Scientist: The target is a putative ankyrin-like protein.

Target sequence: MTDGLSNEVIAGTFDLARQGRLGPLGEMLDAGVPVDVRNPRGDTLLIIAAYAEQTDVVADLIARGADKDAVNANGQTAVSCAVFRRNEPLLRMLLAAGADQDAGAHTAREVADQFQLTEMRAVLDSY

Starting nanobody, numbered sequentially: QVQLVETGGGLVQAGGSLRLSCVASGGSGSIELVGWFRQAPGKERDFVAGIWIENGDTYYQDSVKGRFTISRDNAKNTVYLQMNSLKPEDTAVYYCKALAFVGVGRSRIEYVWGRGTLVTVSS

The two are predicted to dock like this:
Amino acid sequence: MTDGLSNEVIAGTFDLARQGRLGPLGEMLDAGVPVDVRNPRGDTLLIIAAYAEQTDVVADLIARGADKDAVNANGQTAVSCAVFRRNEPLLRMLLAAGADQDAGAHTAREVADQFQLTEMRAVLDSY
Amino acid sequence: QVQLVETGGGLVQAGGSLRLSCVASGGSGSIELVGWFRQAPGKERDFVAGIWIENGDTYYQDSVKGRFTISRDNAKNTVYLQMNSLKPEDTAVYYCKALAFVGVGRSRIEYVWGRGTLVTVSS
Repeated sequence: MTDGLSNEVIAGTFDLARQGRLGPLGEMLDAGVPVDVRNPRGDTLLIIAAYAEQTDVVADLIARGADKDAVNANGQTAVSCAVFRRNEPLLRMLLAAGADQDAGAHTAREVADQFQLTEMRAVLDSY
Repeated sequence: QVQLVETGGGLVQAGGSLRLSCVASGGSGSIELVGWFRQAPGKERDFVAGIWIENGDTYYQDSVKGRFTISRDNAKNTVYLQMNSLKPEDTAVYYCKALAFVGVGRSRIEYVWGRGTLVTVSS
């Protein structure tokens, strides 16, 4: 699905998501970069933005129909990244948007329990 | 398979300091999160401190905040726990625990415990 896109365009798009560059990222998506494009590690833009804690980018990608339950090569989802980063506002945004906290090779709940991320577990339990 | 070995435990007087080391070996897996835990005599194993290996972010149990510092040396595959202003209630066996991504493509997660190192703080 990305045969017409160079590796440099794809990598640049992921850099924009990581950096929180909403305007330029939107231009790339408007120009035809698929919202669920994958990098070599299997990340989507949503997963990278979640890990980088770019809450505005995450919100925009959700509004554009990004797969909230996408799983990268490490078995991570946007939800599990929010739990890893202990980012409560981001976690609440993803859960309120309907992201499946049980998606991925590892549940966000299990990770929170295993490493005593008790505030994150409380958020997960409230949804 | 990832293995963890703790060193640096011992006997120290109250107010003293120790530095624990957790050395990872034995696999090509990717360790992403390391925590220190401790088990005092007759008690359950409790969390002490955690560190994300990629970016170095840390978090601590309230009772050790300001006295303990978790850090990493990625070149040596080692996580440290610097323990200052030690108190008798810090006496425990200290364990490191890792979350590692393993397998082809790093698609599976494993939780790995070290064997523990004893810290005794005398009054």

Colleague: All structures and binding outcomes here are computed predictions, not measurements.

Scientist: The first variant combines Leu33→Asn in CDR1 with Arg108→His in CDR3. Leu33 rests against target Phe115, while Arg108 has no steady partner. How does it fare?

Colleague: It scores below the starting design, which remains the incumbent. No reliable binding pose emerges. A polar amide may suit Phe115 less than leucine does, though either mutation could be responsible.

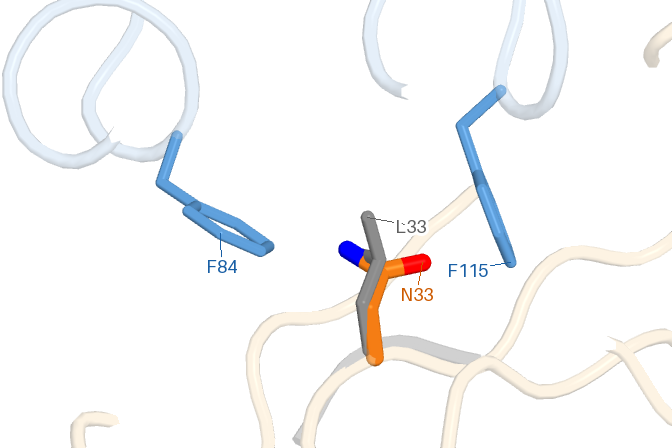
Leu33→Asn, overlaid on the earlier pose near target Phe84 and Phe115, with the old side chain gray, the new one orange and target residues blue. Each close-up shows one of several predicted models, with close polar atoms joined by dashes; the discussion ignores those that don't recur across predictions.

Scientist: What about Val34→Tyr with Trp52→Tyr? Val34 grazes target Phe115. Trp52, in CDR2, hydrogen-bonds to the target's Phe84 backbone and packs against Phe84, Arg86 and Leu117.

Colleague: This scores above the incumbent, so both mutations carry forward. Tyr34 still only grazes Phe115. Tyr52 keeps its predecessor's contacts except Leu117, and binder Leu99 loses target Val111. The smaller ring may fit more comfortably, but the contacts don't explain the gain.

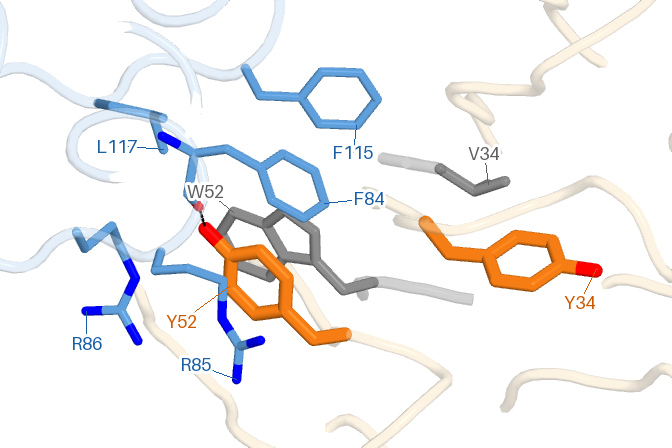
Trp52→Tyr and Val34→Tyr, with target Phe84, Arg85, Arg86, Phe115 and Leu117.

Scientist: Take Gly35→Ile and Tyr111→Gln. Gly35 brushes target Phe115, and Tyr111, in CDR3, lies against target Gln114 and Phe115.

Colleague: That pair scores far below the incumbent, with no dependable pose. Isoleucine may crowd a tight spot, and glutamine lacks a ring to lay against Phe115.

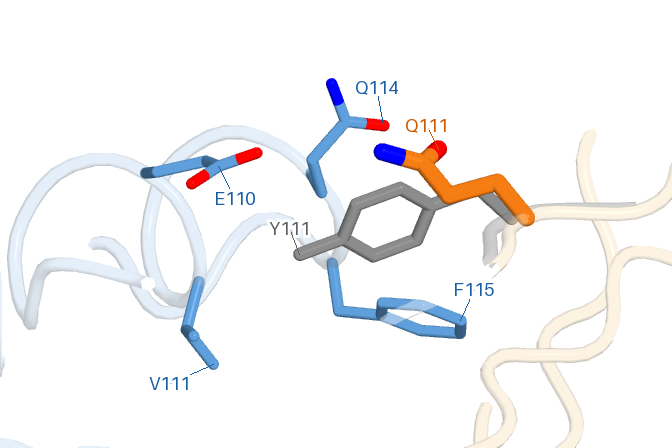
Tyr111→Gln, overlaid on the earlier pose beside target Glu110, Val111, Gln114 and Phe115.

Scientist: And Tyr111→His alone, replacing that same ring beside target Gln114 and Phe115?

Colleague: It also lands far below, and its placement is uncertain. Histidine's smaller, more polar ring probably covers this helical surface poorly.

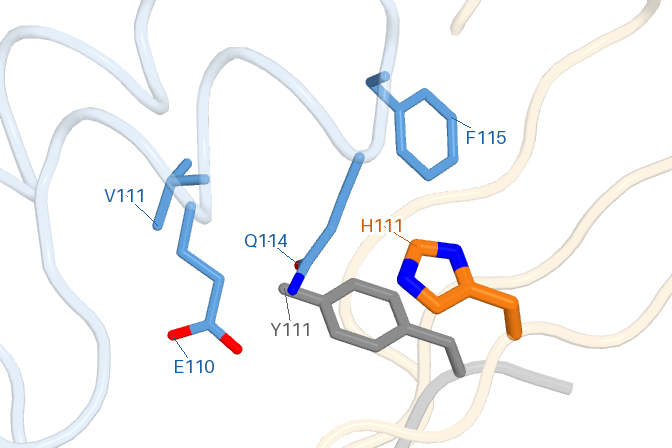
Tyr111→His, with target Glu110, Val111, Gln114 and Phe115.

Scientist: Ser107, in CDR3, lightly touches target Ala73, Asn74 and His106. What does Ser107→Thr do?

Colleague: It scores about level, so the incumbent stays. Threonine skims target Arg41, Ala73 and Asn74. Binder Ile109 picks up target Gln76, while binder Glu54 loses its hydrogen bond to target Tyr51. The extra methyl seems to offer little.

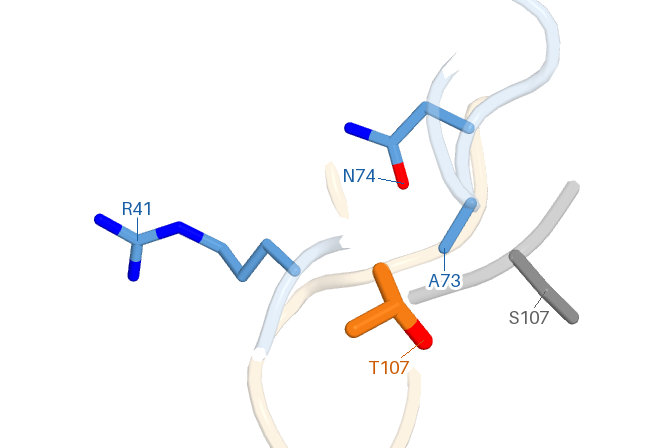
Ser107→Thr, with target Arg41, Ala73 and Asn74.

Scientist: Next is Tyr59→Pro with Leu99→Met. Tyr59, in CDR2, packs against target Arg86 and Leu117 and hydrogen-bonds to the Phe115 backbone. Leu99, in CDR3, also meets Phe115.

Colleague: The variant falls far below the incumbent and finds no convincing pose. Proline removes the ring and hydroxyl and may distort the strand, although methionine's share is unknown.

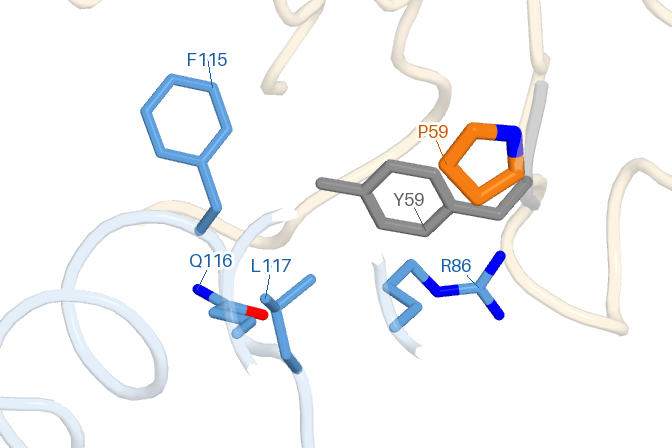
Tyr59→Pro, with target Arg86, Phe115, Gln116 and Leu117.

Scientist: Suppose that tyrosine changes through Tyr59→Asp, alongside Asn55→Trp. Asn55 only brushes target Arg85.

Colleague: Again the score is far below, with the pose unresolved. Aspartate might seem a partner for target Arg86, but it probably cannot replace tyrosine's reach and packing. The bulky tryptophan could also interfere.

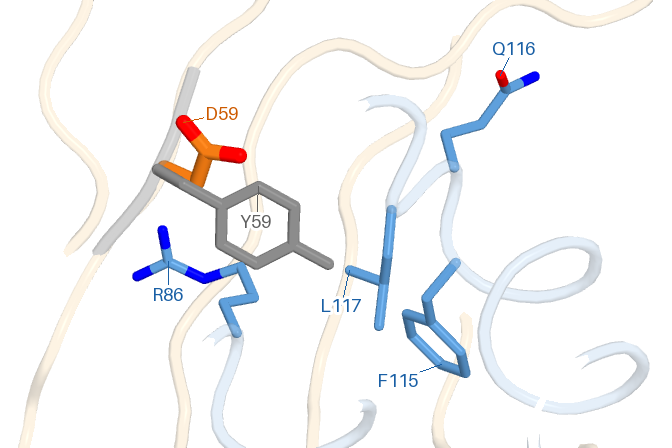
Tyr59→Asp, overlaid on the earlier pose near target Arg86, Phe115, Gln116 and Leu117.

Scientist: How about Ser107→Gly, at the serine skimming target Ala73, Asn74 and His106?

Colleague: It scores above the incumbent and takes its place. Gly107 forms a backbone-to-backbone hydrogen bond with target Ala73. Glycine probably lets the loop approach or bend in a way serine and threonine don't.

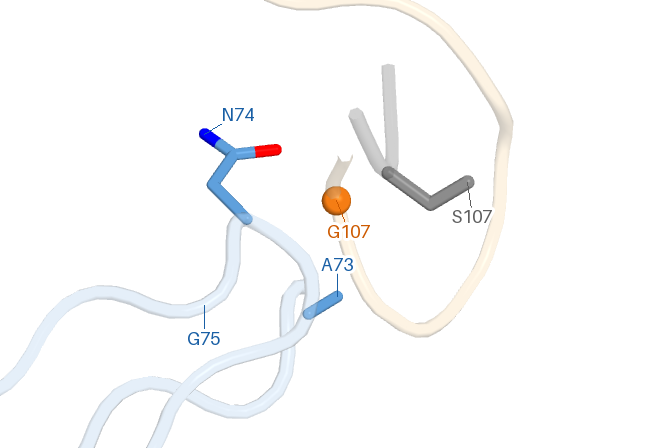
Ser107→Gly, with target Ala73, Asn74 and Gly75.

Scientist: Now Ile31→Pro in CDR1 and Val102→Trp in CDR3. Neither original residue touches the target consistently.

Colleague: Together they score far above the incumbent, and both are kept. Trp102 packs against target Arg41, Asp43, Ile47, Ile48, Tyr51 and Gln76, with backbone hydrogen bonds to Arg41 and Asn74. Neighboring Phe101 gains packing on target Tyr51 and Cys81 and a backbone hydrogen bond to Gln76, while binder Ile109 loses one to target His106.

The broad indole plausibly anchors CDR3 on a partly hydrophobic patch that valine left unused. Pro31 makes no steady contact but could shape CDR1, so the credit can't be divided.

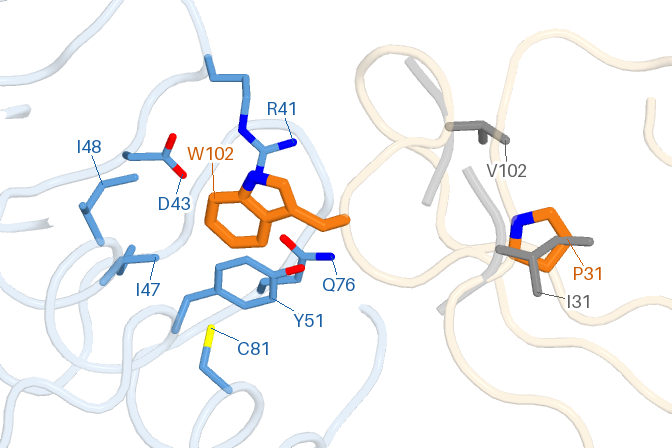
Val102→Trp and Ile31→Pro, with the old binder overlaid on the new pose near target Arg41, Asp43, Ile47, Ile48, Tyr51, Gln76 and Cys81.

Scientist: Consider Tyr52→Phe with Tyr111→Phe. Tyr52 hydrogen-bonds to the target's Phe84 backbone and packs against Phe84 and Arg86. Tyr111 now hydrogen-bonds to target Glu110, besides resting on Gln114 and Phe115.

Colleague: Removing both hydroxyls puts the score far below the incumbent's. The rings still pack, but both hydrogen bonds vanish. Binder Glu32 and Phe101 also lose their hold on target Tyr51, though Trp102 gains contacts. At least one hydroxyl probably helps set the binder's position.

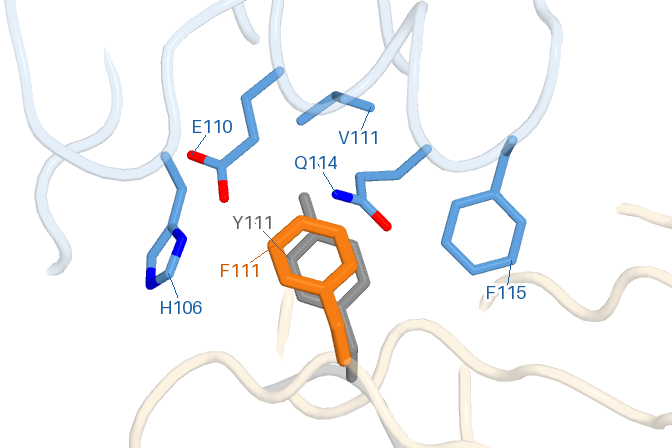
Tyr111→Phe, with target His106, Glu110, Val111, Gln114 and Phe115.

Scientist: What if Tyr52→Asp alone replaces the ring against target Phe84 and Arg86?

Colleague: That scores far below too. Asp52 forms a salt bridge with target Arg85 but gives up tyrosine's contacts, and binder Phe101 loses target Tyr51, Cys81 and its hydrogen bond to Gln76. The charge pair apparently cannot make up for the ring.

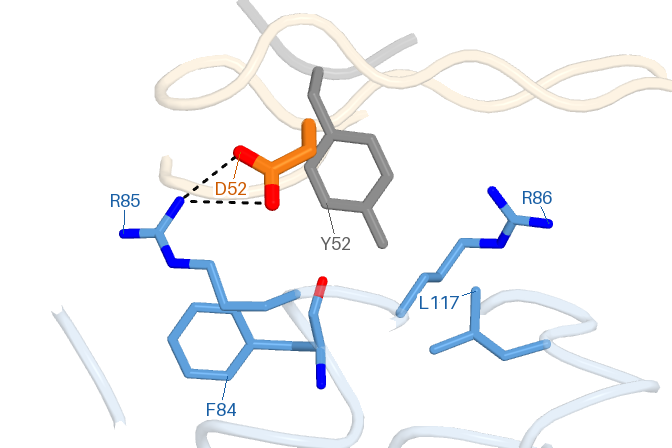
Tyr52→Asp, with target Phe84, Arg85, Arg86 and Leu117.

Scientist: And Tyr52→Met, at that same site?

Colleague: It comes in below the incumbent, though less drastically. Methionine still packs against target Phe84 but loses Arg86 and the hydrogen bond. Hydrophobic bulk seems to do part of tyrosine's job.

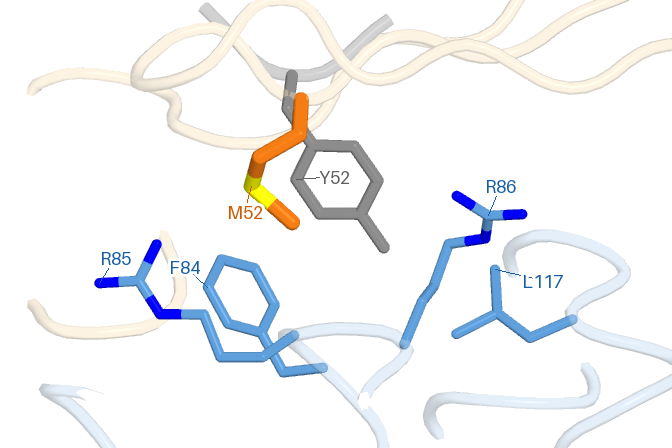
Tyr52→Met, with target Phe84, Arg85, Arg86 and Leu117.

Scientist: Then there is Leu33→Phe with Trp102→Leu. Leu33 now touches target Phe84 and Phe115, and Trp102 spans the target patch around Ile47, Ile48 and Tyr51.

Colleague: The score drops far below the incumbent's, and no trustworthy pose remains. Leucine is probably too small for that patch, though Phe33 might also crowd the target's rings.

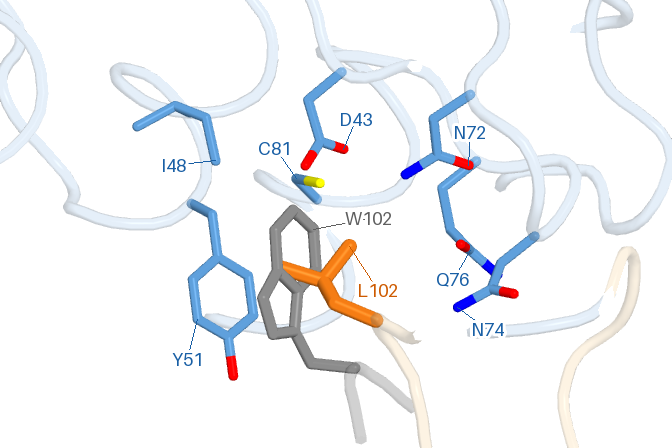
Trp102→Leu, with target Asp43, Ile48, Tyr51, Asn72, Asn74, Gln76 and Cys81.

Scientist: Where does Tyr59→Trp land? The tyrosine meets target Arg86, Leu117 and the Phe115 backbone.

Colleague: Far below the incumbent. Tryptophan keeps all those contacts, so they don't explain it. Farther away, binder Phe101 loses target Tyr51 and Gln76, while Trp102 gains Ser80 and Phe84. The larger ring may shift how the whole binder sits.

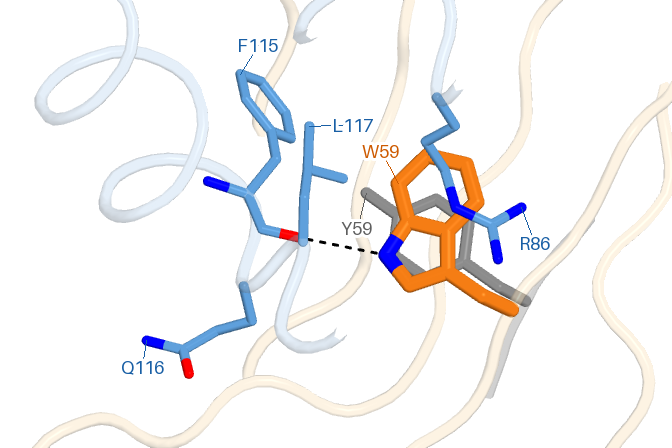
Tyr59→Trp, with target Arg86, Phe115, Gln116 and Leu117.

Scientist: Phe101 packs against target Tyr51, Gln76, Ser80, Cys81, Phe84 and Val111, with a backbone hydrogen bond to Gln76. What happens with Phe101→Leu?

Colleague: This single mutation scores far below the incumbent. Leucine retains only Phe84, and binder Trp102 loses target Asp43, Ile47 and its hydrogen bond to Arg41. The phenyl ring likely both fills its own site and positions its neighbor.

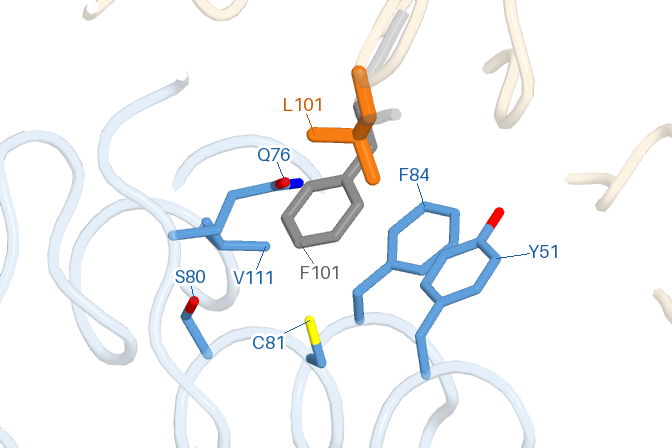
Phe101→Leu, with target Tyr51, Gln76, Ser80, Cys81, Phe84 and Val111.

Scientist: How about Phe101→Tyr in that site, plus Lys97→Ile? Lys97, in CDR3, hydrogen-bonds to target Gln114's side chain and backbone and lies against Phe115.

Colleague: They score far below, without a credible pose. Isoleucine cannot make lysine's hydrogen bonds, and the added hydroxyl may not fit at 101. Either could account for it.

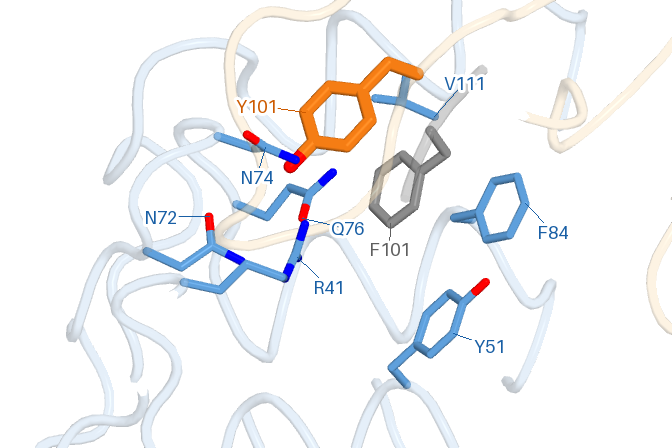
Phe101→Tyr, overlaid on the earlier pose near target Arg41, Tyr51, Asn72, Asn74, Gln76, Phe84 and Val111.

Scientist: Suppose Phe101→Leu and Trp102→Thr replace both rings around target Tyr51 and Gln76.

Colleague: The result is far below the incumbent. Leu101 merely grazes target Asn74 and Gln76, and Thr102 only Asn74. These smaller side chains seem unable to seat the loop.

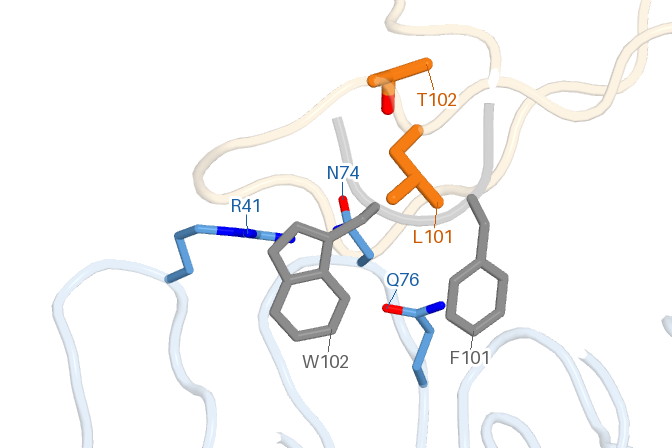
Trp102→Thr and Phe101→Leu, with the old binder overlaid on the new pose near target Arg41, Asn74 and Gln76.

Scientist: And Phe101→Leu with Tyr59→Phe? That alters the ring beside target Cys81 and the tyrosine bonded to the target's Phe115 backbone.

Colleague: It too scores far below. Phe59 keeps its packing but loses the hydrogen bond. Leu101 touches target Phe84 and makes a backbone hydrogen bond to Asn74, while binder Trp102 loses Ile47 and its bond to Arg41. New framework contacts with target Gln116 apparently don't compensate. Leu101 alone already causes a large drop, so the hydroxyl's importance stays unclear.

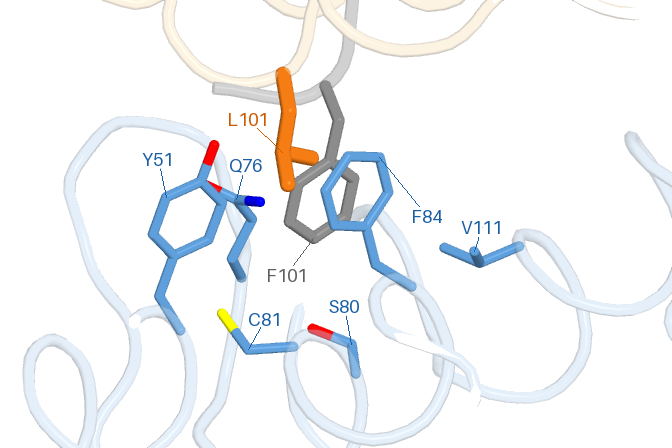
Phe101→Leu, with target Tyr51, Gln76, Ser80, Cys81, Phe84 and Val111.

Scientist: Which design is best overall?

Colleague: The one carrying Ile31→Pro, Val34→Tyr, Trp52→Tyr, Val102→Trp and Ser107→Gly. It scores far above the start, with a confidently predicted interface.

Its sequence is: QVQLVETGGGLVQAGGSLRLSCVASGGSGSPELYGWFRQAPGKERDFVAGIYIENGDTYYQDSVKGRFTISRDNAKNTVYLQMNSLKPEDTAVYYCKALAFWGVGRGRIEYVWGRGTLVTVSS

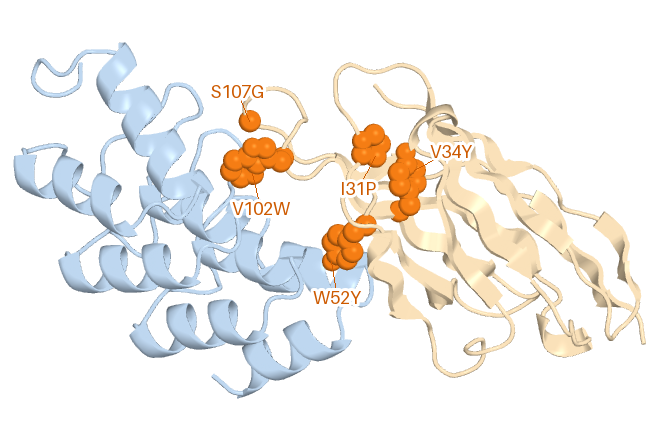
The whole final complex, with the target pale blue, the binder pale orange and side chains that differ from the start as orange spheres.

Scientist: So what does this target want from a binder?

Colleague: The predictions favor adjacent aromatics in CDR3: Phe101 against target Tyr51, Cys81 and Phe84, and Trp102 across Arg41, Ile47 and Ile48. Glycine at binder position 107 suits the close approach to the target loop at Ala73 and Asn74.

They also favor tyrosines that both pack and hydrogen-bond: binder Tyr52 at target Phe84, Tyr59 at Arg86 and the Phe115 backbone, and Tyr111 at Glu110, Gln114 and Phe115. Binder Leu33 and Leu99 cover target Phe84 and Phe115, Lys97 bonds to Gln114, and Glu54 and Asp57 pair with Arg85 and Arg86, though none of these is varied alone.

The predictions argue against shrinking the CDR3 rings, enlarging Tyr59, stripping the hydroxyls from Tyr52 and Tyr111 together, or trading an interface ring for a small polar or charged side chain, even one that gains a salt bridge.